# A helical minibinder against a Polaribacter TonB C-terminal domain protein

A leucine on a loop near the target's C-terminus stood out at this site, lying between two helices of the starting design. The target was a TonB C-terminal domain-containing protein from Polaribacter, and the design was a 75-residue minibinder. All structures and effects on binding were computed with a model rather than measured.

Target sequence: MKKLSIVLVISLMTVFSSFANNNDDKVKEEVNNKLRNKIENLLGDYQNILDNSEEKTSVKFLINRKGEIIVLSVNTNKQNIANYIKTKLNYKRTAIKNVKFLKAYTLPIKFVKE

Starting binder sequence: SDELNELKKNALETVKNNNKEFVPSKKLRKKFEKKVKKVFKKVKSEDELLNIFDLLVDFFKKGDKEGYKIFLEAA

That leucine was Leu102. Binder helix 1 ran from its loop to the target strand carrying Leu72, while helix 3 reached across to the target's Arg65, Glu68 and Tyr91. All mutations were made in the binder, and each variant was compared with the parent sequence, the best design up to that point.

## Helix 3 and the target's loops

Leu50Trp/Asn51Tyr/Phe60Gln greatly decreased predicted affinity. In the parent sequence, Leu50 lay against target Arg65, Phe101 and Leu102, Asn51 hydrogen-bonded to Arg65, and Phe60 grazed target Tyr91. The variant could not be placed reliably. Adjacent bulky rings may have crowded the Arg65 loop, but no single mutation could be blamed.

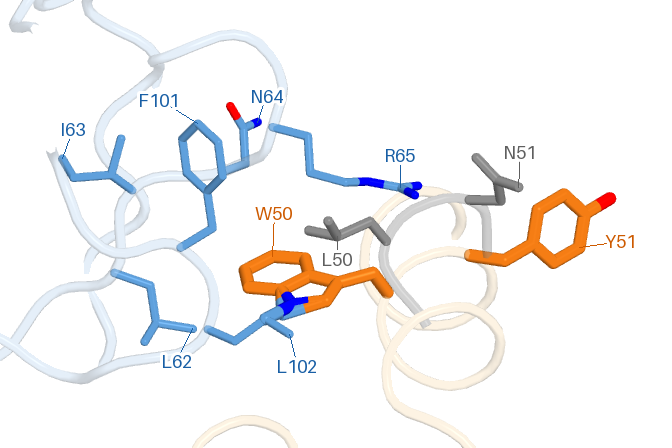
Leu50Trp and Asn51Tyr near target Arg65, Phe101 and Leu102, with old side chains in gray, new ones in orange and target residues in blue. Dashes in these pictures mark polar contacts in a single prediction; the description keeps to bonds found in a majority of the models.

Asn51Trp alone gave weaker predicted binding. The indole rested against target Arg65 in place of the hydrogen bond, and binder Phe53 gained contact with target Ile70. A small polar partner apparently suited this arginine better than a large ring.

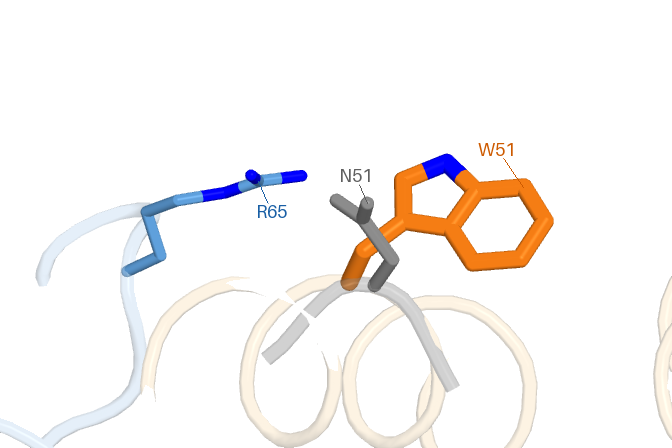
Asn51Trp beside target Arg65.

With Lys61Phe, predicted affinity fell sharply. Lysine had offered its charged tip to target Glu68 and its hydrocarbon stem to target Tyr91. Phenylalanine cannot form that salt bridge, which may explain why no dependable binding geometry emerged.

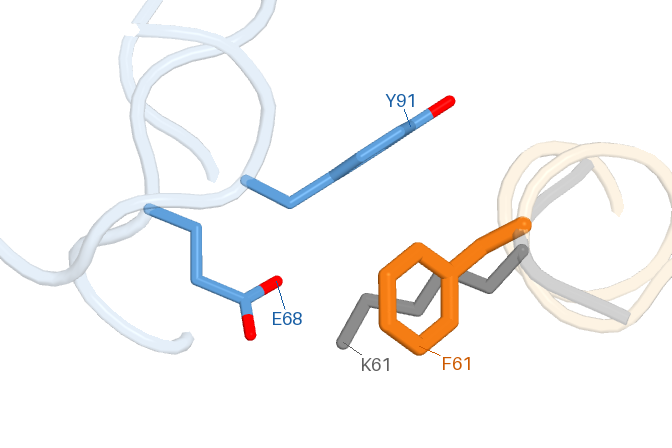
Lys61Phe with target Glu68 and Tyr91.

Predicted binding was weaker after Leu49Val. The shorter valine scarcely reached target Leu102, against which the leucine had nestled. Binder Phe53 picked up contacts with target Leu62 and Ile70, but these did not appear to compensate.

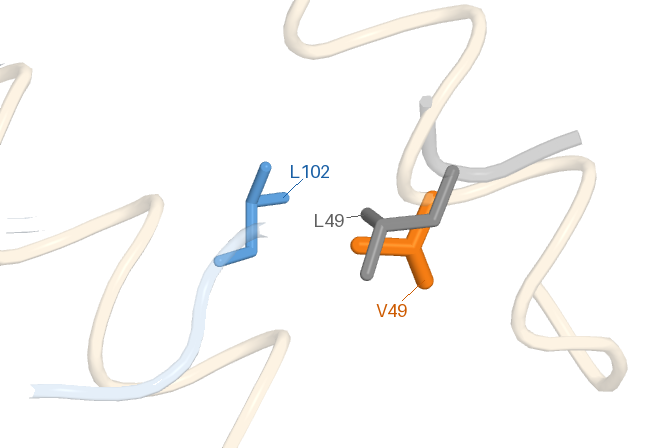
Leu49Val next to target Leu102.

## The strands and hydrophobic centre

Glu13Tyr caused a large decrease in predicted affinity. Tyrosine preserved the contact with target Leu72 but gave up the salt bridge to target Lys60. The lost charge pair probably contributed, although the contacts alone did not account for so large a change.

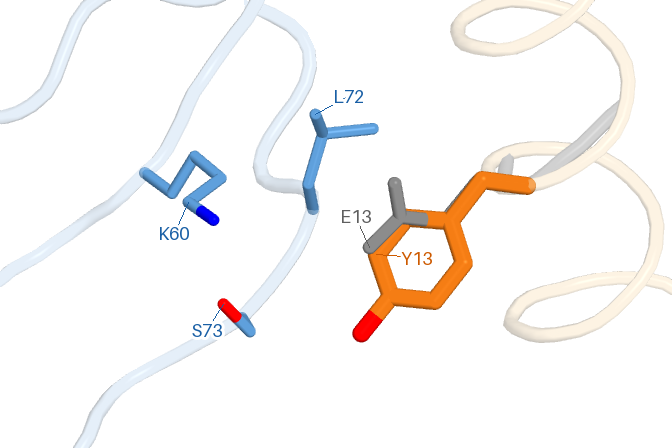
Glu13Tyr with target Lys60, Leu72 and Ser73.

Phe53Leu also made predicted binding much weaker. The ring had spanned target Asn64 and Leu102, and the variant's position on the target was uncertain. Leucine is hydrophobic too, so the size and flat shape of phenylalanine seemed to matter here.

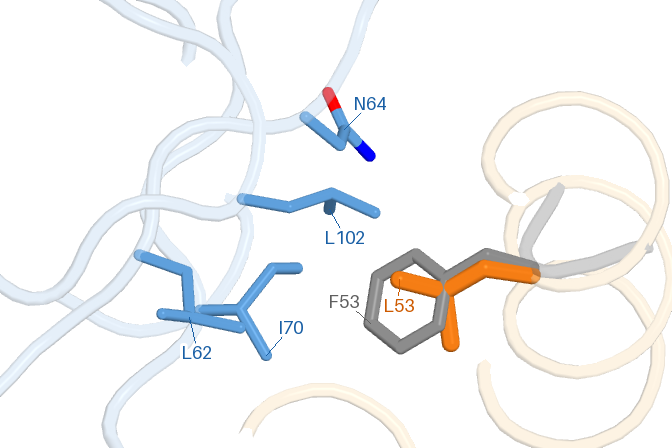
Phe53Leu, overlaid on the earlier design's pose, with target Leu62, Asn64, Ile70 and Leu102.

For Asp2Glu/Asn17Leu/Lys61Gln, predicted affinity dropped steeply. Position 2 had no lasting target contact in either form. Leu17 traded a hydrogen bond to the backbone of target Leu72 for nonpolar contact with that residue, and binder Phe53 exchanged target Asn64 for Ile70. Gln61 stayed against target Tyr91 but lost the salt bridge to Glu68. This fitted a need for positive charge at position 61, though the mutations were not separated.

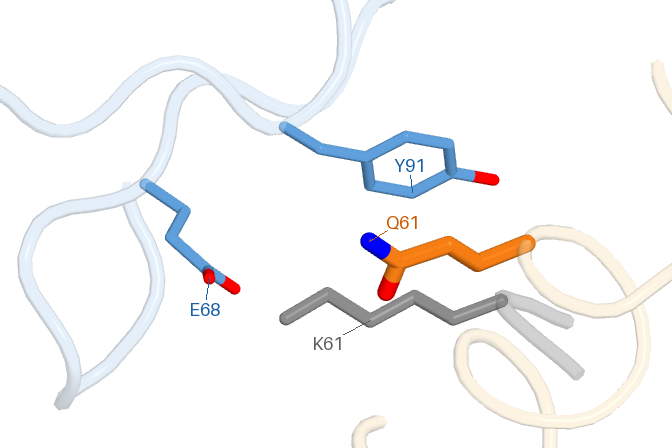
Lys61Gln with target Glu68 and Tyr91.

Leu7Val/Asn17Leu/Leu50Glu gave far weaker predicted binding. No trustworthy complex was obtained, so only the former contacts could guide interpretation. The variant shortened the side chain touching target Leu102 and Lys103, removed the amide that bonded to the Leu72 backbone, and introduced a charge where Leu50 had met Phe101 and Leu102. Burying that charge would plausibly be costly, but its share was unknown.

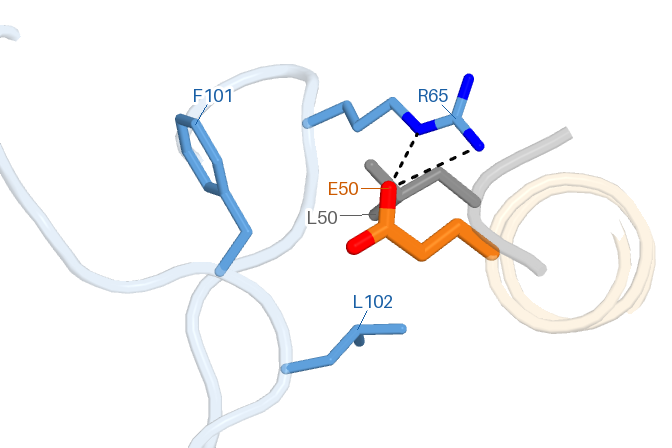
Leu50Glu with target Arg65, Phe101 and Leu102.

## The margins of the interface

Leu7Glu left predicted affinity essentially unchanged. Glutamate kept the contact with target Leu102, presumably through its methylene groups, but not that with Lys103. Elsewhere, binder Asn17 settled against target Leu72, Asn18 hydrogen-bonded to the Val71 backbone, and Phe53 exchanged Asn64 for Leu62. Position 7 thus appeared to tolerate a polar tip, but the mutation was not retained.

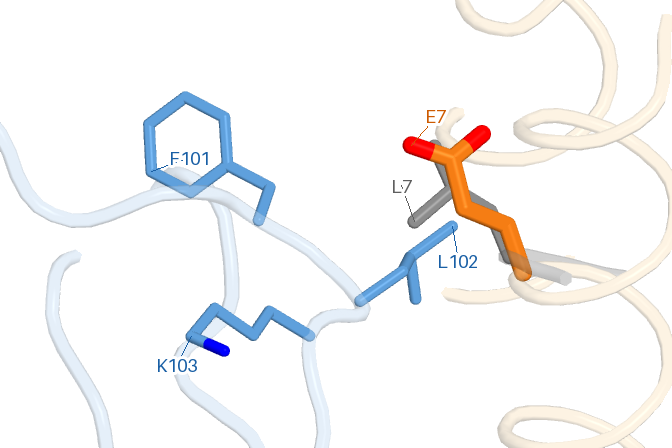
Leu7Glu with target Phe101, Leu102 and Lys103.

Asn17Asp decreased predicted affinity. The hydrogen bond to the target's Leu72 backbone disappeared, leaving only glancing contact with Val71, Leu72 and Lys86. Aspartate lacks the amide's hydrogen-bond donor and was probably too short to offer useful packing instead.

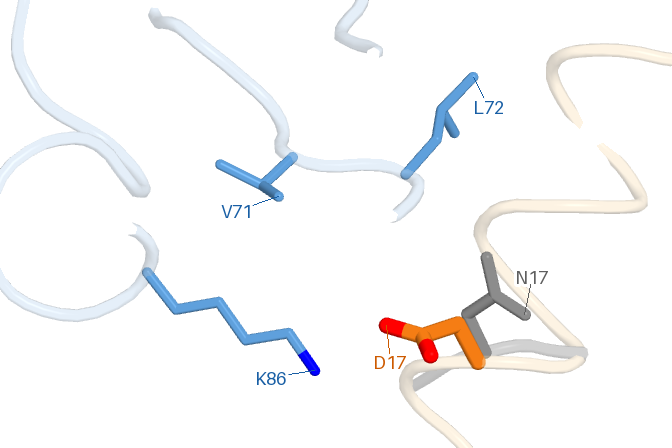
Asn17Asp with target Val71, Leu72 and Lys86.

Predicted binding was about the same with Asp58Glu, which was not carried forward. The longer acid maintained the salt bridge to target Lys66 but came close to the like-charged Glu68. Repulsion there may have offset the new contacts of binder Thr14 with target Leu72 and of Phe53 with Ile70.

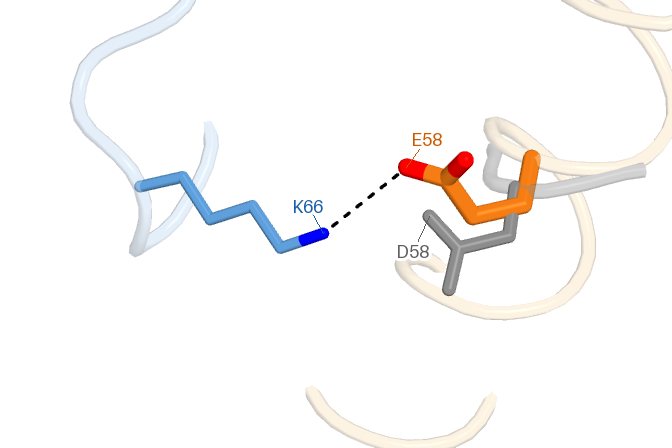
Asp58Glu beside target Lys66.

## Around target Leu102, Leu72 and Tyr91

Leu49Phe produced a large fall in predicted affinity. Leucine had fitted against target Leu102, whereas the variant found no well-defined placement. Together with the valine result, this suggested a space of closely limited size.

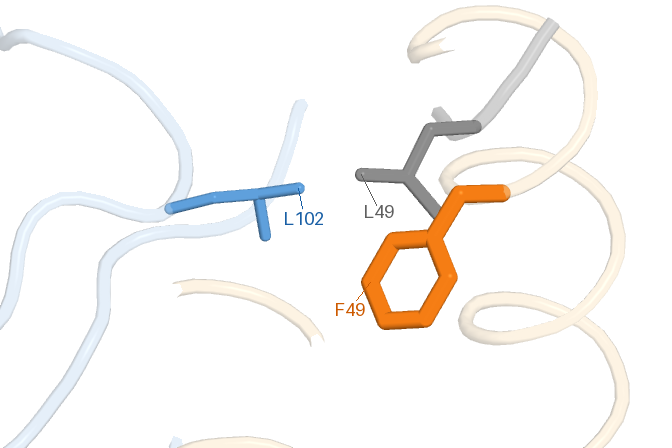
Leu49Phe next to target Leu102.

Asn17Tyr increased predicted affinity and became the parent sequence. In place of the backbone hydrogen bond, tyrosine lay across target Val71, Leu72, Ser73 and Lys86. Binder Thr14 also gained contact with target Leu62, Ile70 and Leu72, while Glu13 lost its salt bridge to Lys60. The broad ring probably covered enough surface to outweigh those losses, which also implied that the salt bridge was not the whole explanation for Glu13Tyr.

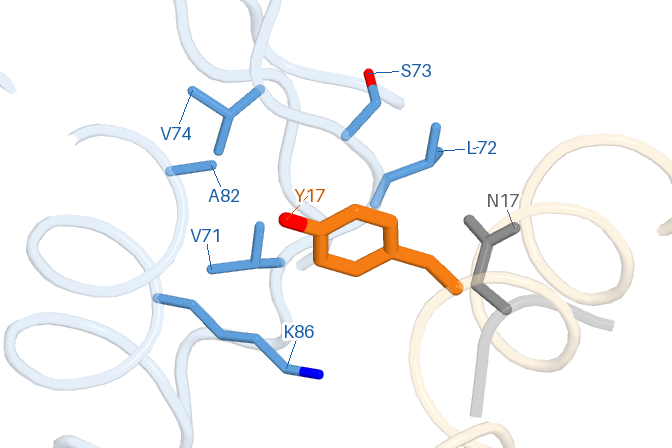
Asn17Tyr with target Val71, Leu72, Ser73, Val74, Ala82 and Lys86.

Phe60Met gave stronger predicted binding and was kept alongside Tyr17. The ring, which by now rested on target Tyr91, was replaced by a methionine that did the same, and binder Thr14 lost contact with target Leu72. The contacts did not explain the gain, though a flexible side chain may have fitted the tyrosine more comfortably.

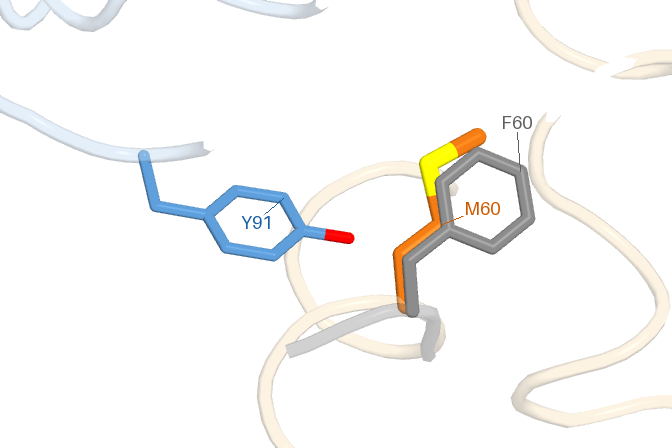
Phe60Met beside target Tyr91.

With Leu49Asp, predicted binding was far weaker. A short, charged side chain replaced the leucine that had met target Leu102, and the modelled complex became unreliable. A carboxylate beside this nonpolar residue would probably shed water without finding a partner.

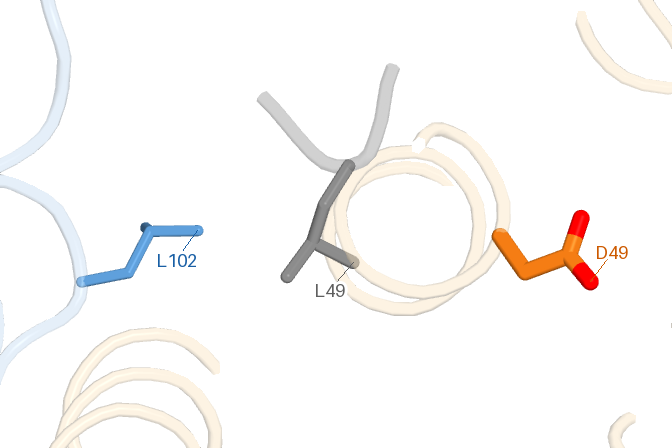
Leu49Asp, overlaid on the earlier design's pose, with target Leu102.

Predicted affinity rose with Leu7Gln/Thr14Ala/Glu21Asp, and all three mutations were retained. Gln7 stayed against target Leu102 and added a hydrogen bond to the Phe101 backbone. Ala14 only brushed target Leu62, Ile70, Val71 and Leu72, whereas threonine had pressed against Leu62 and Ile70. Asp21 preserved the salt bridge to target Lys86 but lost the hydrogen bond to Tyr91. Binder Glu13 regained its salt bridge to target Lys60, and Asn10 lost contact with Leu62. Helix 1 may have seated better overall, but no individual mutation could be credited.

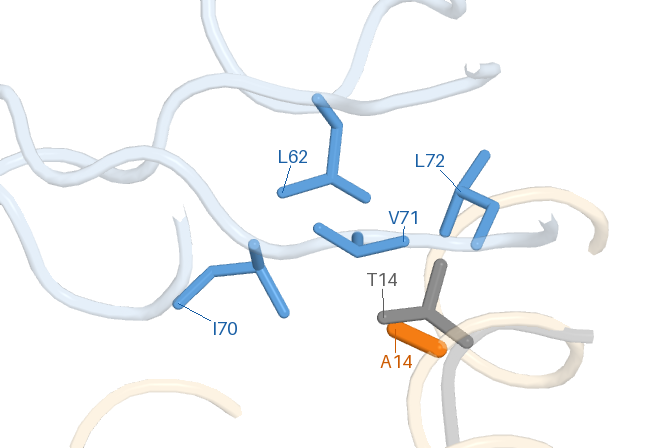
Thr14Ala with target Leu62, Ile70, Val71 and Leu72.

## The assembled interface

The best design carried Leu7Gln/Thr14Ala/Asn17Tyr/Glu21Asp/Phe60Met. Its predicted binding was much stronger than that of the starting design, and its interface was modelled with confidence.

Final binder sequence: SDELNEQKKNALEAVKYNNKDFVPSKKLRKKFEKKVKKVFKKVKSEDELLNIFDLLVDFMKKGDKEGYKIFLEAA

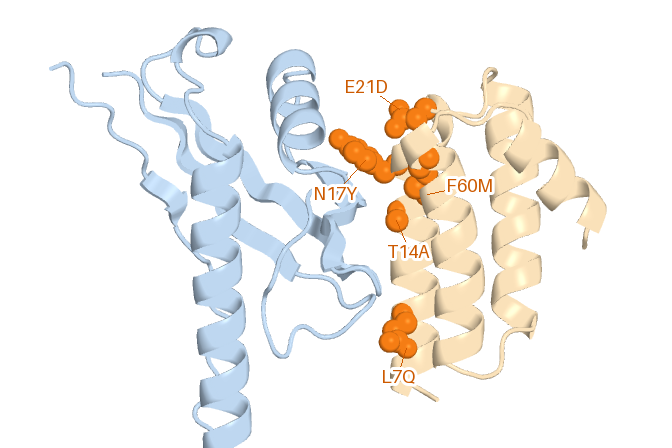
The final complex, with the target in pale blue, the binder in pale orange and side chains that differ from the start as orange spheres.

The predictions favored a closely fitted hydrophobic centre around target Leu102, supplied by binder Leu49, Leu50 and Phe53. Position 49 preferred leucine to smaller, aromatic or charged alternatives, and position 53 preferred its ring to leucine. Leu50 was replaced only in combinations, both with much weaker predicted binding.

Beyond this centre, the predictions favored tyrosine at binder position 17, against the target's Val71–Ser73 strand and Lys86, and methionine at position 60, against Tyr91. Glutamine at 7, alanine at 14 and aspartate at 21 were supported only as a group.

At the polar rim, the favored design paired binder Lys61 with target Glu68, Glu13 with Lys60 and Asn51 with Arg65, and accepted either acid at position 58 opposite Lys66. The changes to avoid, by these predictions, were aromatic rings at binder positions 13, 51 and 61, aspartate at 17, and altered size or added charge at 49.